User: The target is a DUF2441 domain-containing protein from Bacteroides, and the binder is a 64-residue minibinder with two helices.

Target sequence: MIQTVNNAIFYHICIYEDYRLRVNQSYNTKGINRTYSKCKKEKQEIESKFEECRLQNYSNLPSRKNCFYVCLEKDVEIWLKELIRHHRYGYQIFKLSCSGFIFWADSYLFSDEDIRNPQKYWNGCSPSDYNCLVEGLFIGDYDVIEDCTHNFRSPM

Starting binder: MFTPKENMKEVMKQIEKSKKYYSKQLAEMIKNGGSSEDIEFLIMQSIRNFEFYARDIIELLKEI

Here is the predicted structure of the unmutated complex.
């Protein structure tokens, strides 16, 4: 279910060198996000199936293509491991104050393993659910309030 | 809002925080017999972070 938030605290893990956030700066979600623009052709095909499903029955929800991905504090360390596994890229972790719309979904469903996964994904999940790895699809304005890269354990 | 000089102080503070963090992490990893792969990751991650701070400093100096 999409939610309206005002100055909600979420976290973003930046793993791409060609964009950077700065502390004390304000931003708005616009255009195609880095995750979509940087993904391989195989993943773009999966993205297309998920977007087709969204447009069919869930058109009021944020697009995976145009959202800004965020997570809750409890999920930062797990997400960091997932995002940089087998990659030796620099990362930063930012604490954000977000105002706009948020939708929470189970990232484990993003695959082509089961034809029902797109619909299950767009049904969403509770952000407090520990049985899934929750990703937040955020649309709106966000202020970068802290570089907290070193407040979390290294992914080793 | 925040002035360029205030933002510079924040970047300098983050640099000090990062130096302490990576020094401690590296020392612990060496003490505990960390793999060469884990040590390399930590070193490369630290280098990337300081490159980001250097870029931030350069941009902020243009604003001052």
């Amino acid at each position: 279910m999409i939610q309206t938030v005002n100055n909600a605290i979420f976290y973003h893990i930046c793993i791409y060198e060609d964009y950077r956030l700065r502390v004390n700066q304000s931003y708005n979600t616009k255009g195609i996000n880095r995750t979509y623009s940087k993904c391989k052709k195989e993943k773009q095909e999966i993205e297309s199936k998920f977007e087709e499903c969204r447009l069919q029955n869930y058109s009021n929800l944020p697009s995976r293509k145009n959202c800004f991905y965020v997570c809750l504090e409890k999920d930062v360390e797990i997400w960091l491991k997932e995002l940089i596994r087998h990659h030796r890229y620099g990362y930063q972790i930012f604490k954000l104050s977000c105002s706009g719309f948020i939708f929470w979904a189970d990232s484990y469903l993003f695959s082509d393993e089961d034809i029902r996964n797109p619909q299950k994904y767009w049904n969403g999940c509770s952000p407090s659910d520990y049985n899934c790895l929750v990703e937040g699809l955020f649309i709106g304005d966000y202020d970068v309030i802290e570089d907290c890269t070193h407040n979390f354990r290294s992914p080793m | 809002m925040f002035t360029p000089k205030e933002n510079m102080k924040e970047v300098m503070k983050q640099i000090e925080k990062s130096k302490k963090y990576y020094s401690k992490q590296l020392a612990e990893m060496i003490k505990n017999g960390g793999s060469s792969e884990d040590i390399e990751f930590l070193i490369m991650q630290s280098i990337r972070n300081f490159e980001f701070y250097a870029r931030d400093i350069i941009e902020l100096l243009k604003e001052i």

What is the site like?

Reply: It is mostly loops, with some strand and a little helix, and it mixes charged, polar and aromatic side chains. All structures and binding outcomes here are computer predictions, not measurements.

User: Each mutant builds on the current lead, initially the starting binder. Binder E40 grazes target R88, F41 rests on target I84 and P155, and R48 lies against target G90 and forms a salt bridge with E17. How do E40I, F41I and R48M affect the favourability of binding?

Reply: It is predicted to go down. I40 finds no steady partner, I41 meets target Y89 and M156, and M48 also meets Y89. Losing the salt bridge may contribute, though the swaps are not separated.

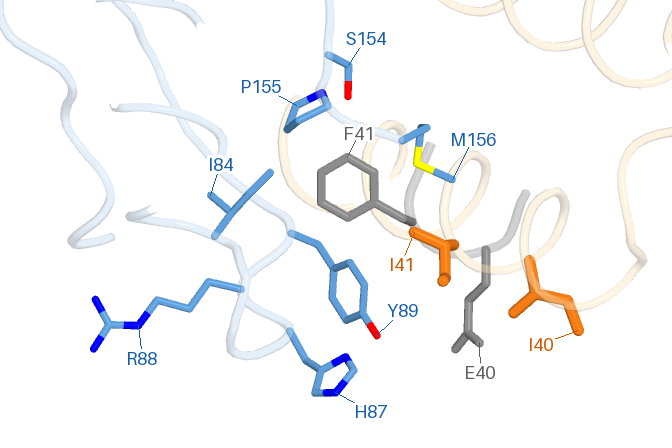
Binder F41I and E40I near target I84, R88, Y89 and M156, with old side chains gray, new ones orange and target residues blue. Throughout, dashed lines are the polar contacts of just the one model drawn; the discussion ignores those that don't recur across predictions.

User: Binder L60 only brushes target R22. Does binding survive L60F intact?

Reply: Yes, it is predicted to stay about level, so the lead stands. F60 packs against R22, but binder N7, Q14 and K17 lose polar contacts, perhaps cancelling the gain.

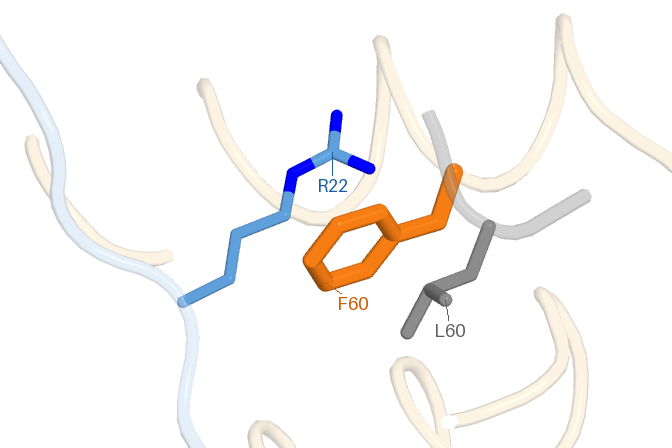
Binder L60F beside target R22.

User: Binder F2 touches target N24, E40 grazes target R88, and F52 covers target R20, G90 and Q92. Is the F2L, E40Q, F52M mutant a weaker or stronger partner?

Reply: Far weaker, the prediction suggests. It has no reliable placement, so new contacts cannot be read. Removing both aromatic rings may cost too much packing.

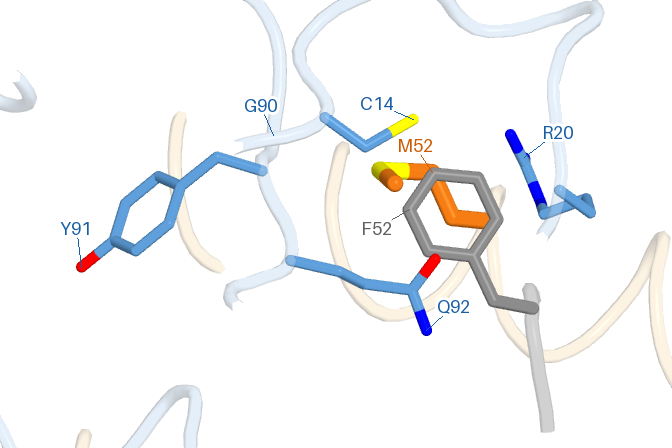
Binder F52M with target R20, G90, Y91 and Q92.

User: Binder F2 sits on target N24, while L60 brushes target R22 and E63 forms a salt bridge with it. Characterise the outcome of F2A, L60H and E63D.

Reply: Severely impaired binding is predicted, with no dependable bound arrangement. Alanine removes most of a side chain, and aspartate keeps the charge with less reach; either could matter.

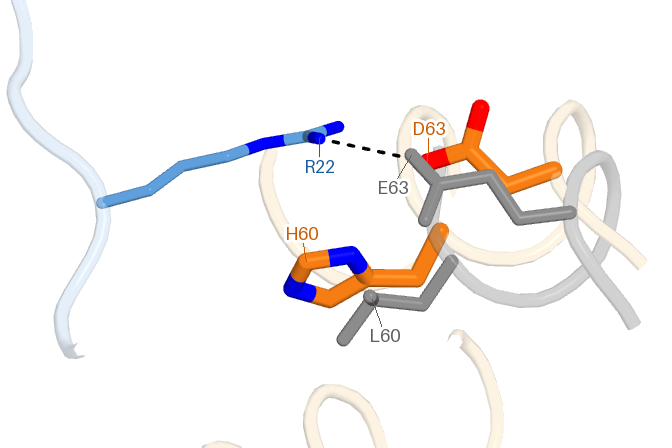
Binder E63D and L60H with target R22.

User: Assume E63V alone replaces that partner of target R22. Is binding predicted to drop?

Reply: Yes, steeply, and the binder cannot be placed with confidence. Valine cannot pair with arginine and suits helices less well, so this salt bridge probably anchors the end of the second helix.

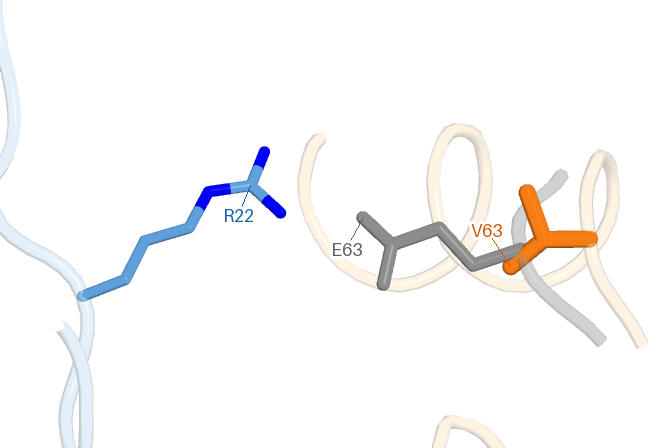
Binder E63V with target R22.

User: Binder N7 hydrogen bonds to target N24, Q25 hardly reaches target S154, and D56 leans on target R22. What do N7Q, Q25W and D56Q do to the favourability of binding?

Reply: It goes up in the prediction, and this becomes the current lead. Q7 meets target R22 and hydrogen bonds to the V23 backbone. W25 covers target S154 and M156, while Q56 touches target R20 and hydrogen bonds to Q92. Longer amides and a broad ring plausibly bridge gaps, but no swap earns the credit alone.

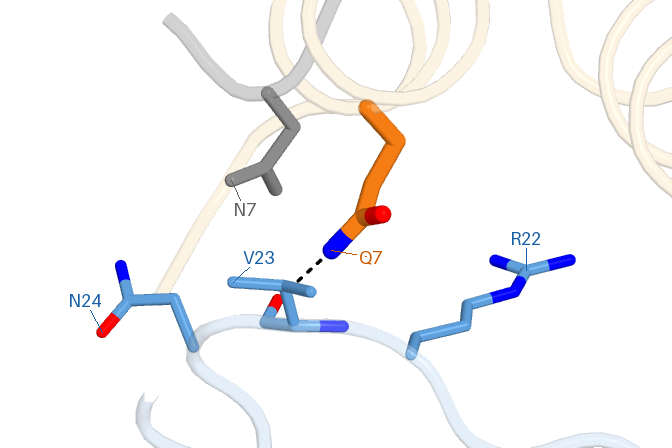
Binder N7Q with target R22, V23 and N24.

User: Binder D38, in the second helix, now rests against target M156. Does binding survive D38Q intact?

Reply: No, it is predicted to weaken. Although longer, Q38 scarcely reaches M156, and binder Y21 loses its bond to the target S154 backbone. The shorter side chain may fit this end better.

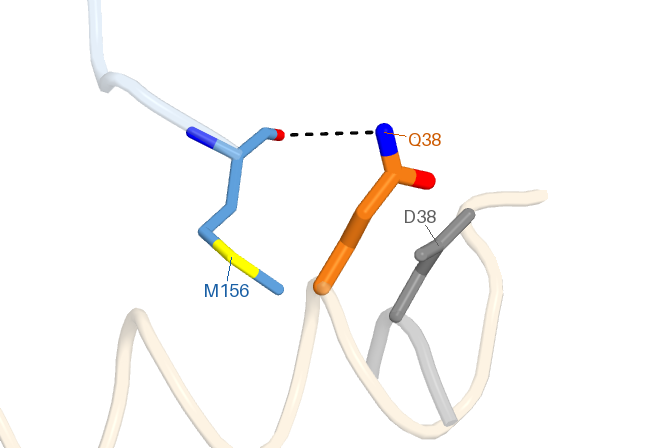
Binder D38Q beside target M156.

User: Binder Q56 contacts target R20 and Q92, and L60 skims target R22. Do Q56T and L60W make a weaker or stronger partner?

Reply: Much weaker, as modelled. T56 loses the Q92 hydrogen bond and hardly reaches R20, while W60 still only skims R22. Threonine is probably too short, though the bulky tryptophan may share the blame.

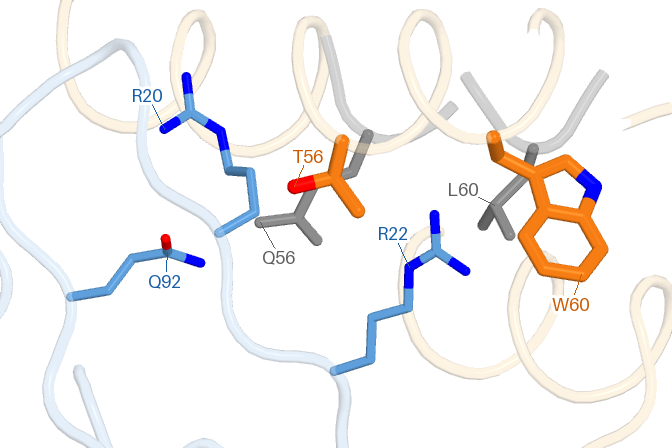
Binder Q56T and L60W with target R20, R22 and Q92.

User: Binder Q14, in the first helix, lies against target D147 and hydrogen bonds to its backbone. How would you characterise Q14R?

Reply: Greatly impaired binding is predicted. R14 keeps those contacts and adds a salt bridge with D147, so the contacts do not explain the result. An extra charge pair is no guarantee of improvement.

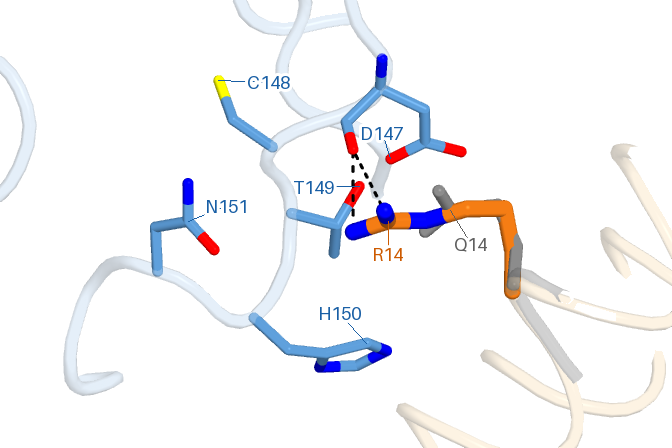
Binder Q14R with target D147, T149 and H150.

User: Binder Y21 rests on target H150 and hydrogen bonds to the S154 backbone. With Y21F, is binding predicted to drop?

Reply: No, it is predicted to rise, and Y21F joins the current lead. F21 nestles against target H150, F152 and R153, while binder W25 gains packing and E28 a salt bridge with R153. Dropping the hydroxyl may free the ring to settle more snugly into this loop.

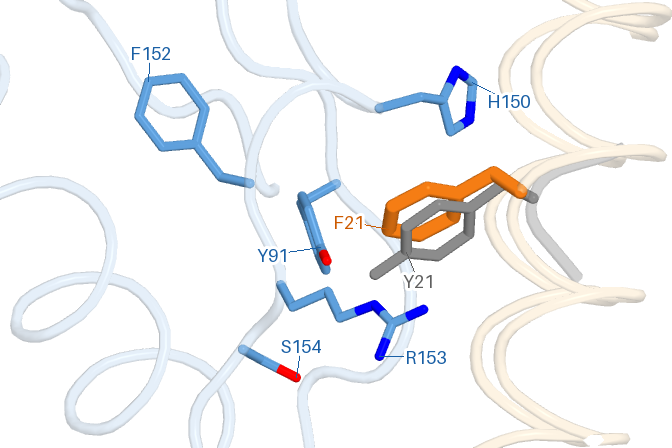
Binder Y21F with target H150, F152, R153 and S154.

User: Binder F21 now has that seat, and K24 just brushes target R153. How does favourability respond to F21M with K24L?

Reply: Computed favourability falls. M21 keeps target H150 but loses F152 and R153, and L24 makes no lasting contact. A flexible chain probably fills this spot less well than a flat ring, although K24L may contribute.

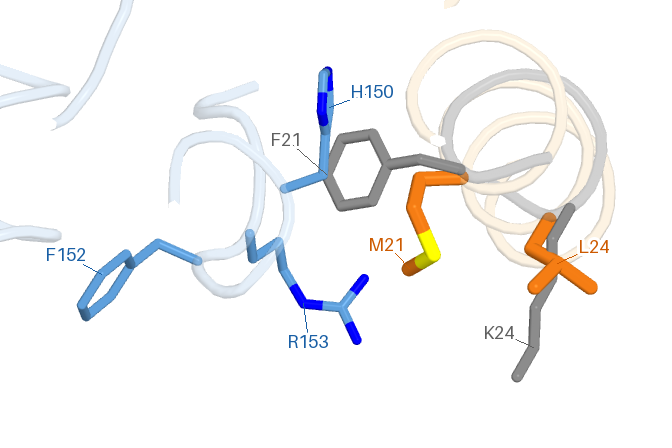
Binder F21M and K24L with target H150, F152 and R153.

User: Beside binder F21 on that loop, W25 covers target R153, S154 and M156. Binder Q45 touches target Y91 and hydrogen bonds to S154. Does binding survive F21S, W25D and Q45M?

Reply: No, it weakens sharply in the prediction. S21 retains only target H150, D25 hydrogen bonds to target S154, and M45 meets target I84 and Y91. Binder E28 loses its salt bridge. Stripping both rings from the loop is a likely cause.

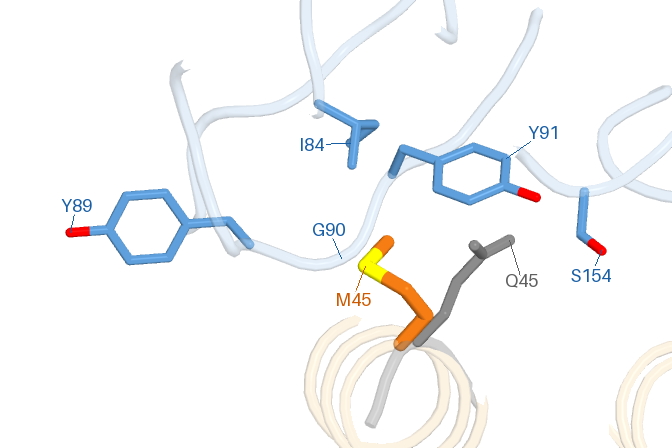
Binder Q45M with target I84, Y91 and S154.

User: Binder F2 lies on target V23 and N24, Q14 holds the target D147 backbone, and Y22 grazes target Y91 and H150. Is the F2E, Q14F, Y22H mutant weaker or stronger?

Reply: Far weaker by prediction, with no trustworthy pose. Phenylalanine cannot make glutamine's hydrogen bond, and glutamate puts charge where a ring packs, so several causes are plausible.

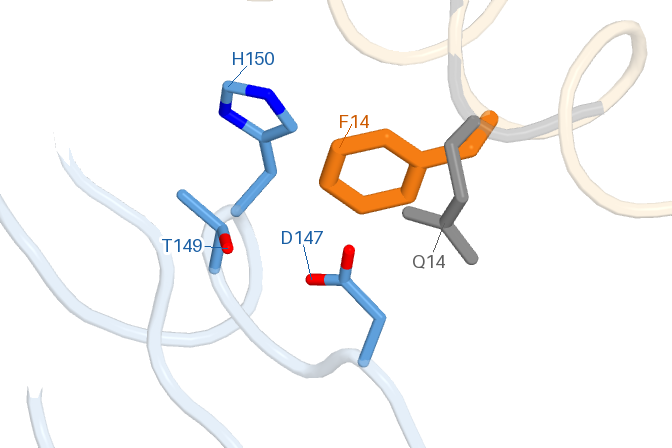
Binder Q14F with target D147, T149 and H150.

User: Binder F2 has those same partners, and F52 spans target I15, Y16, E17, G90, Y91 and Q92. Characterise F2Y with F52L.

Reply: Improved binding is predicted, and both swaps enter the current lead. Y2 keeps target V23 and N24, L52 confines itself to target G90, Y91 and Q92, and binder Q14 regains a hydrogen bond to target H150. Binder E51 also no longer sits near the like-charged target E17. Leucine may let the helices seat better, but its effect is not separated from that of F2Y.

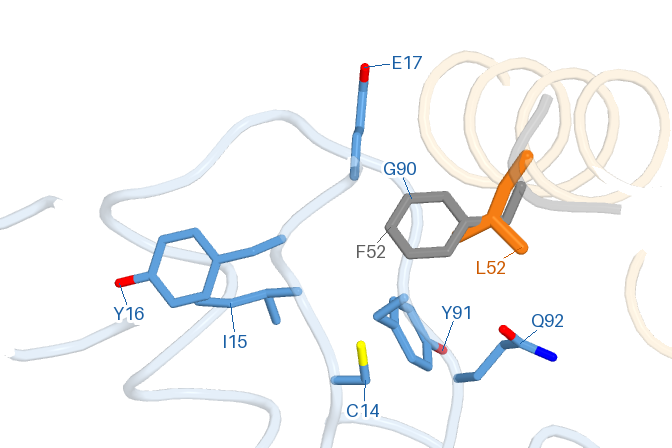
Binder F52L with target E17, G90, Y91 and Q92.

User: Binder Q14 now bonds to target D147 and H150, Y22 skims target Y91 and H150, and L52 covers target G90 to Q92. Assuming Q14N, Y22E and L52S, is binding predicted to drop?

Reply: Yes, heavily, and no convincing bound position emerges. A shorter amide, an added charge and lost hydrophobic packing could each be responsible.

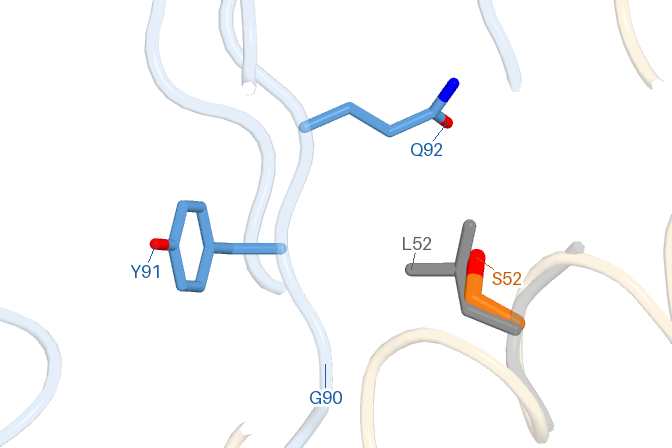
Binder L52S, laid onto the earlier design's pose, with target G90, Y91 and Q92.

User: Binder S18 hydrogen bonds to target H150, F41 lies against target R88 and M156, and L52 covers the same patch as before. How do S18Y, F41E and L52I affect favourability?

Reply: It is essentially unaffected in the prediction, so the lead stays. Y18 packs against target T149 and H150, E41 adds a salt bridge with target R88, and I52 keeps the patch and reaches target R20. Binder Y53 loses its contacts with T149 and H150, which may offset those gains.

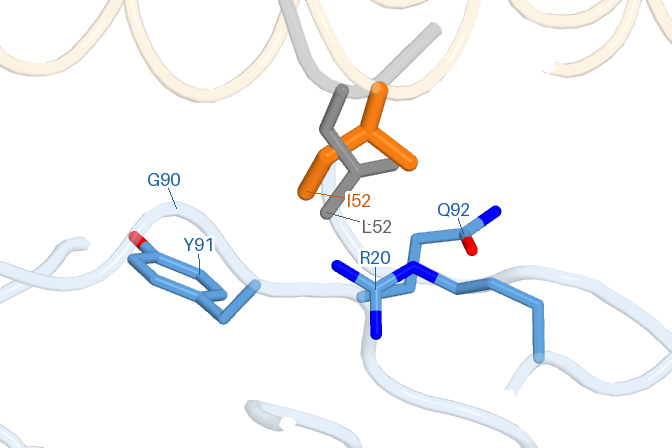
Binder L52I with target R20, G90, Y91 and Q92.

User: Binder Q14 bridges target D147 and H150, and W25 lies across target R153, S154 and M156. Does binding come through Q14S and W25R intact?

Reply: No, it is predicted to weaken greatly. S14 bonds to D147 but not H150, and R25 sits near the likewise positive R153. Binder F21 and E28 both lose hold of R153. Repulsion plausibly unsettles this loop, and the short serine may add to the damage.

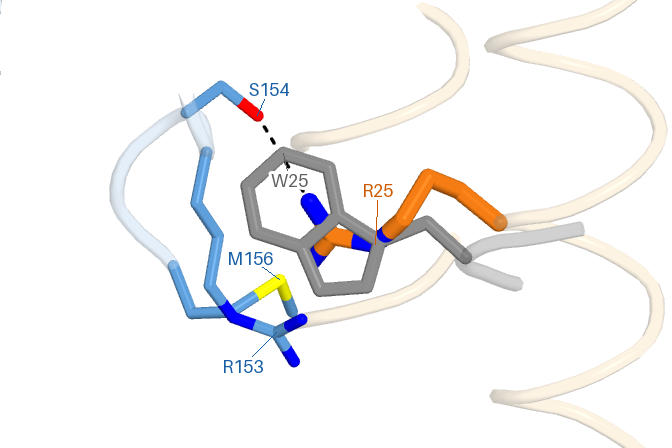
Binder W25R with target R153, S154 and M156.

User: Binder Q56 hydrogen bonds to target Q92. Is Q56R a weaker or stronger partner?

Reply: Weaker, as predicted. R56 lies against target R20 and gives up the Q92 bond. Aspartate and threonine lack that bond too, which suggests glutamine has the length and chemistry for it.

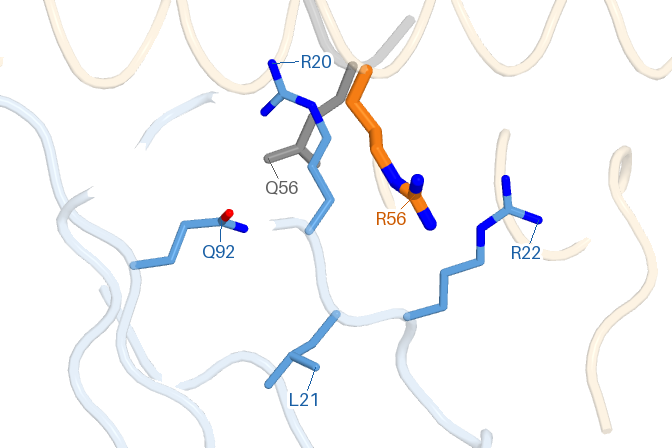
Binder Q56R with target R20, R22 and Q92.

User: Which design comes out best overall?

Reply: The one carrying F2Y, N7Q, Y21F, Q25W, F52L and D56Q. It is predicted to bind far better than the start, with a confidently modelled interface.

Final binder: MYTPKEQMKEVMKQIEKSKKFYSKWLAEMIKNGGSSEDIEFLIMQSIRNFELYARQIIELLKEI

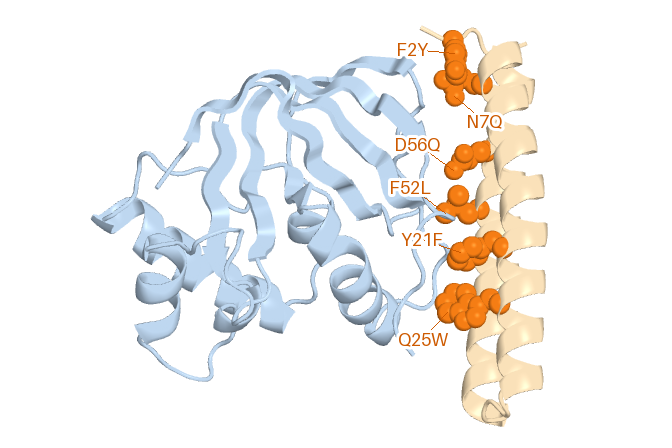
The whole final complex, with the target pale blue, the binder pale orange and side chains that differ from the start as orange spheres.

User: What does this target want from a binder?

Reply: The predictions favour rings against the target loop from H150 to M156: phenylalanine at binder position 21 and, less directly shown, tryptophan at 25, with E28 pairing with target R153. They favour a medium hydrophobic side chain at 52, leucine or perhaps isoleucine, over target G90 to Q92. Nearby, binder Q45, R48 and N49 hydrogen bond to the target backbone, though their individual worth is untested.

The preferred polar residues are glutamine at 14 for target D147 and H150, glutamine at 56 for target Q92, aspartate at 38 beside target M156, and glutamate at 63 for target R22. Binder Y2 and Q7 cover the target stretch from R22 to N24.

The predictions argue against arginine at 14 or 56, glutamine at 38 and valine at 63. On the evidence of combined swaps only, they also discourage a charge at 25 and losing the ring at 2 or 21. Fit seems to matter more than accumulating contacts, since predicted binding improves when Y21F gives up a hydrogen bond and falls sharply when Q14R adds a salt bridge.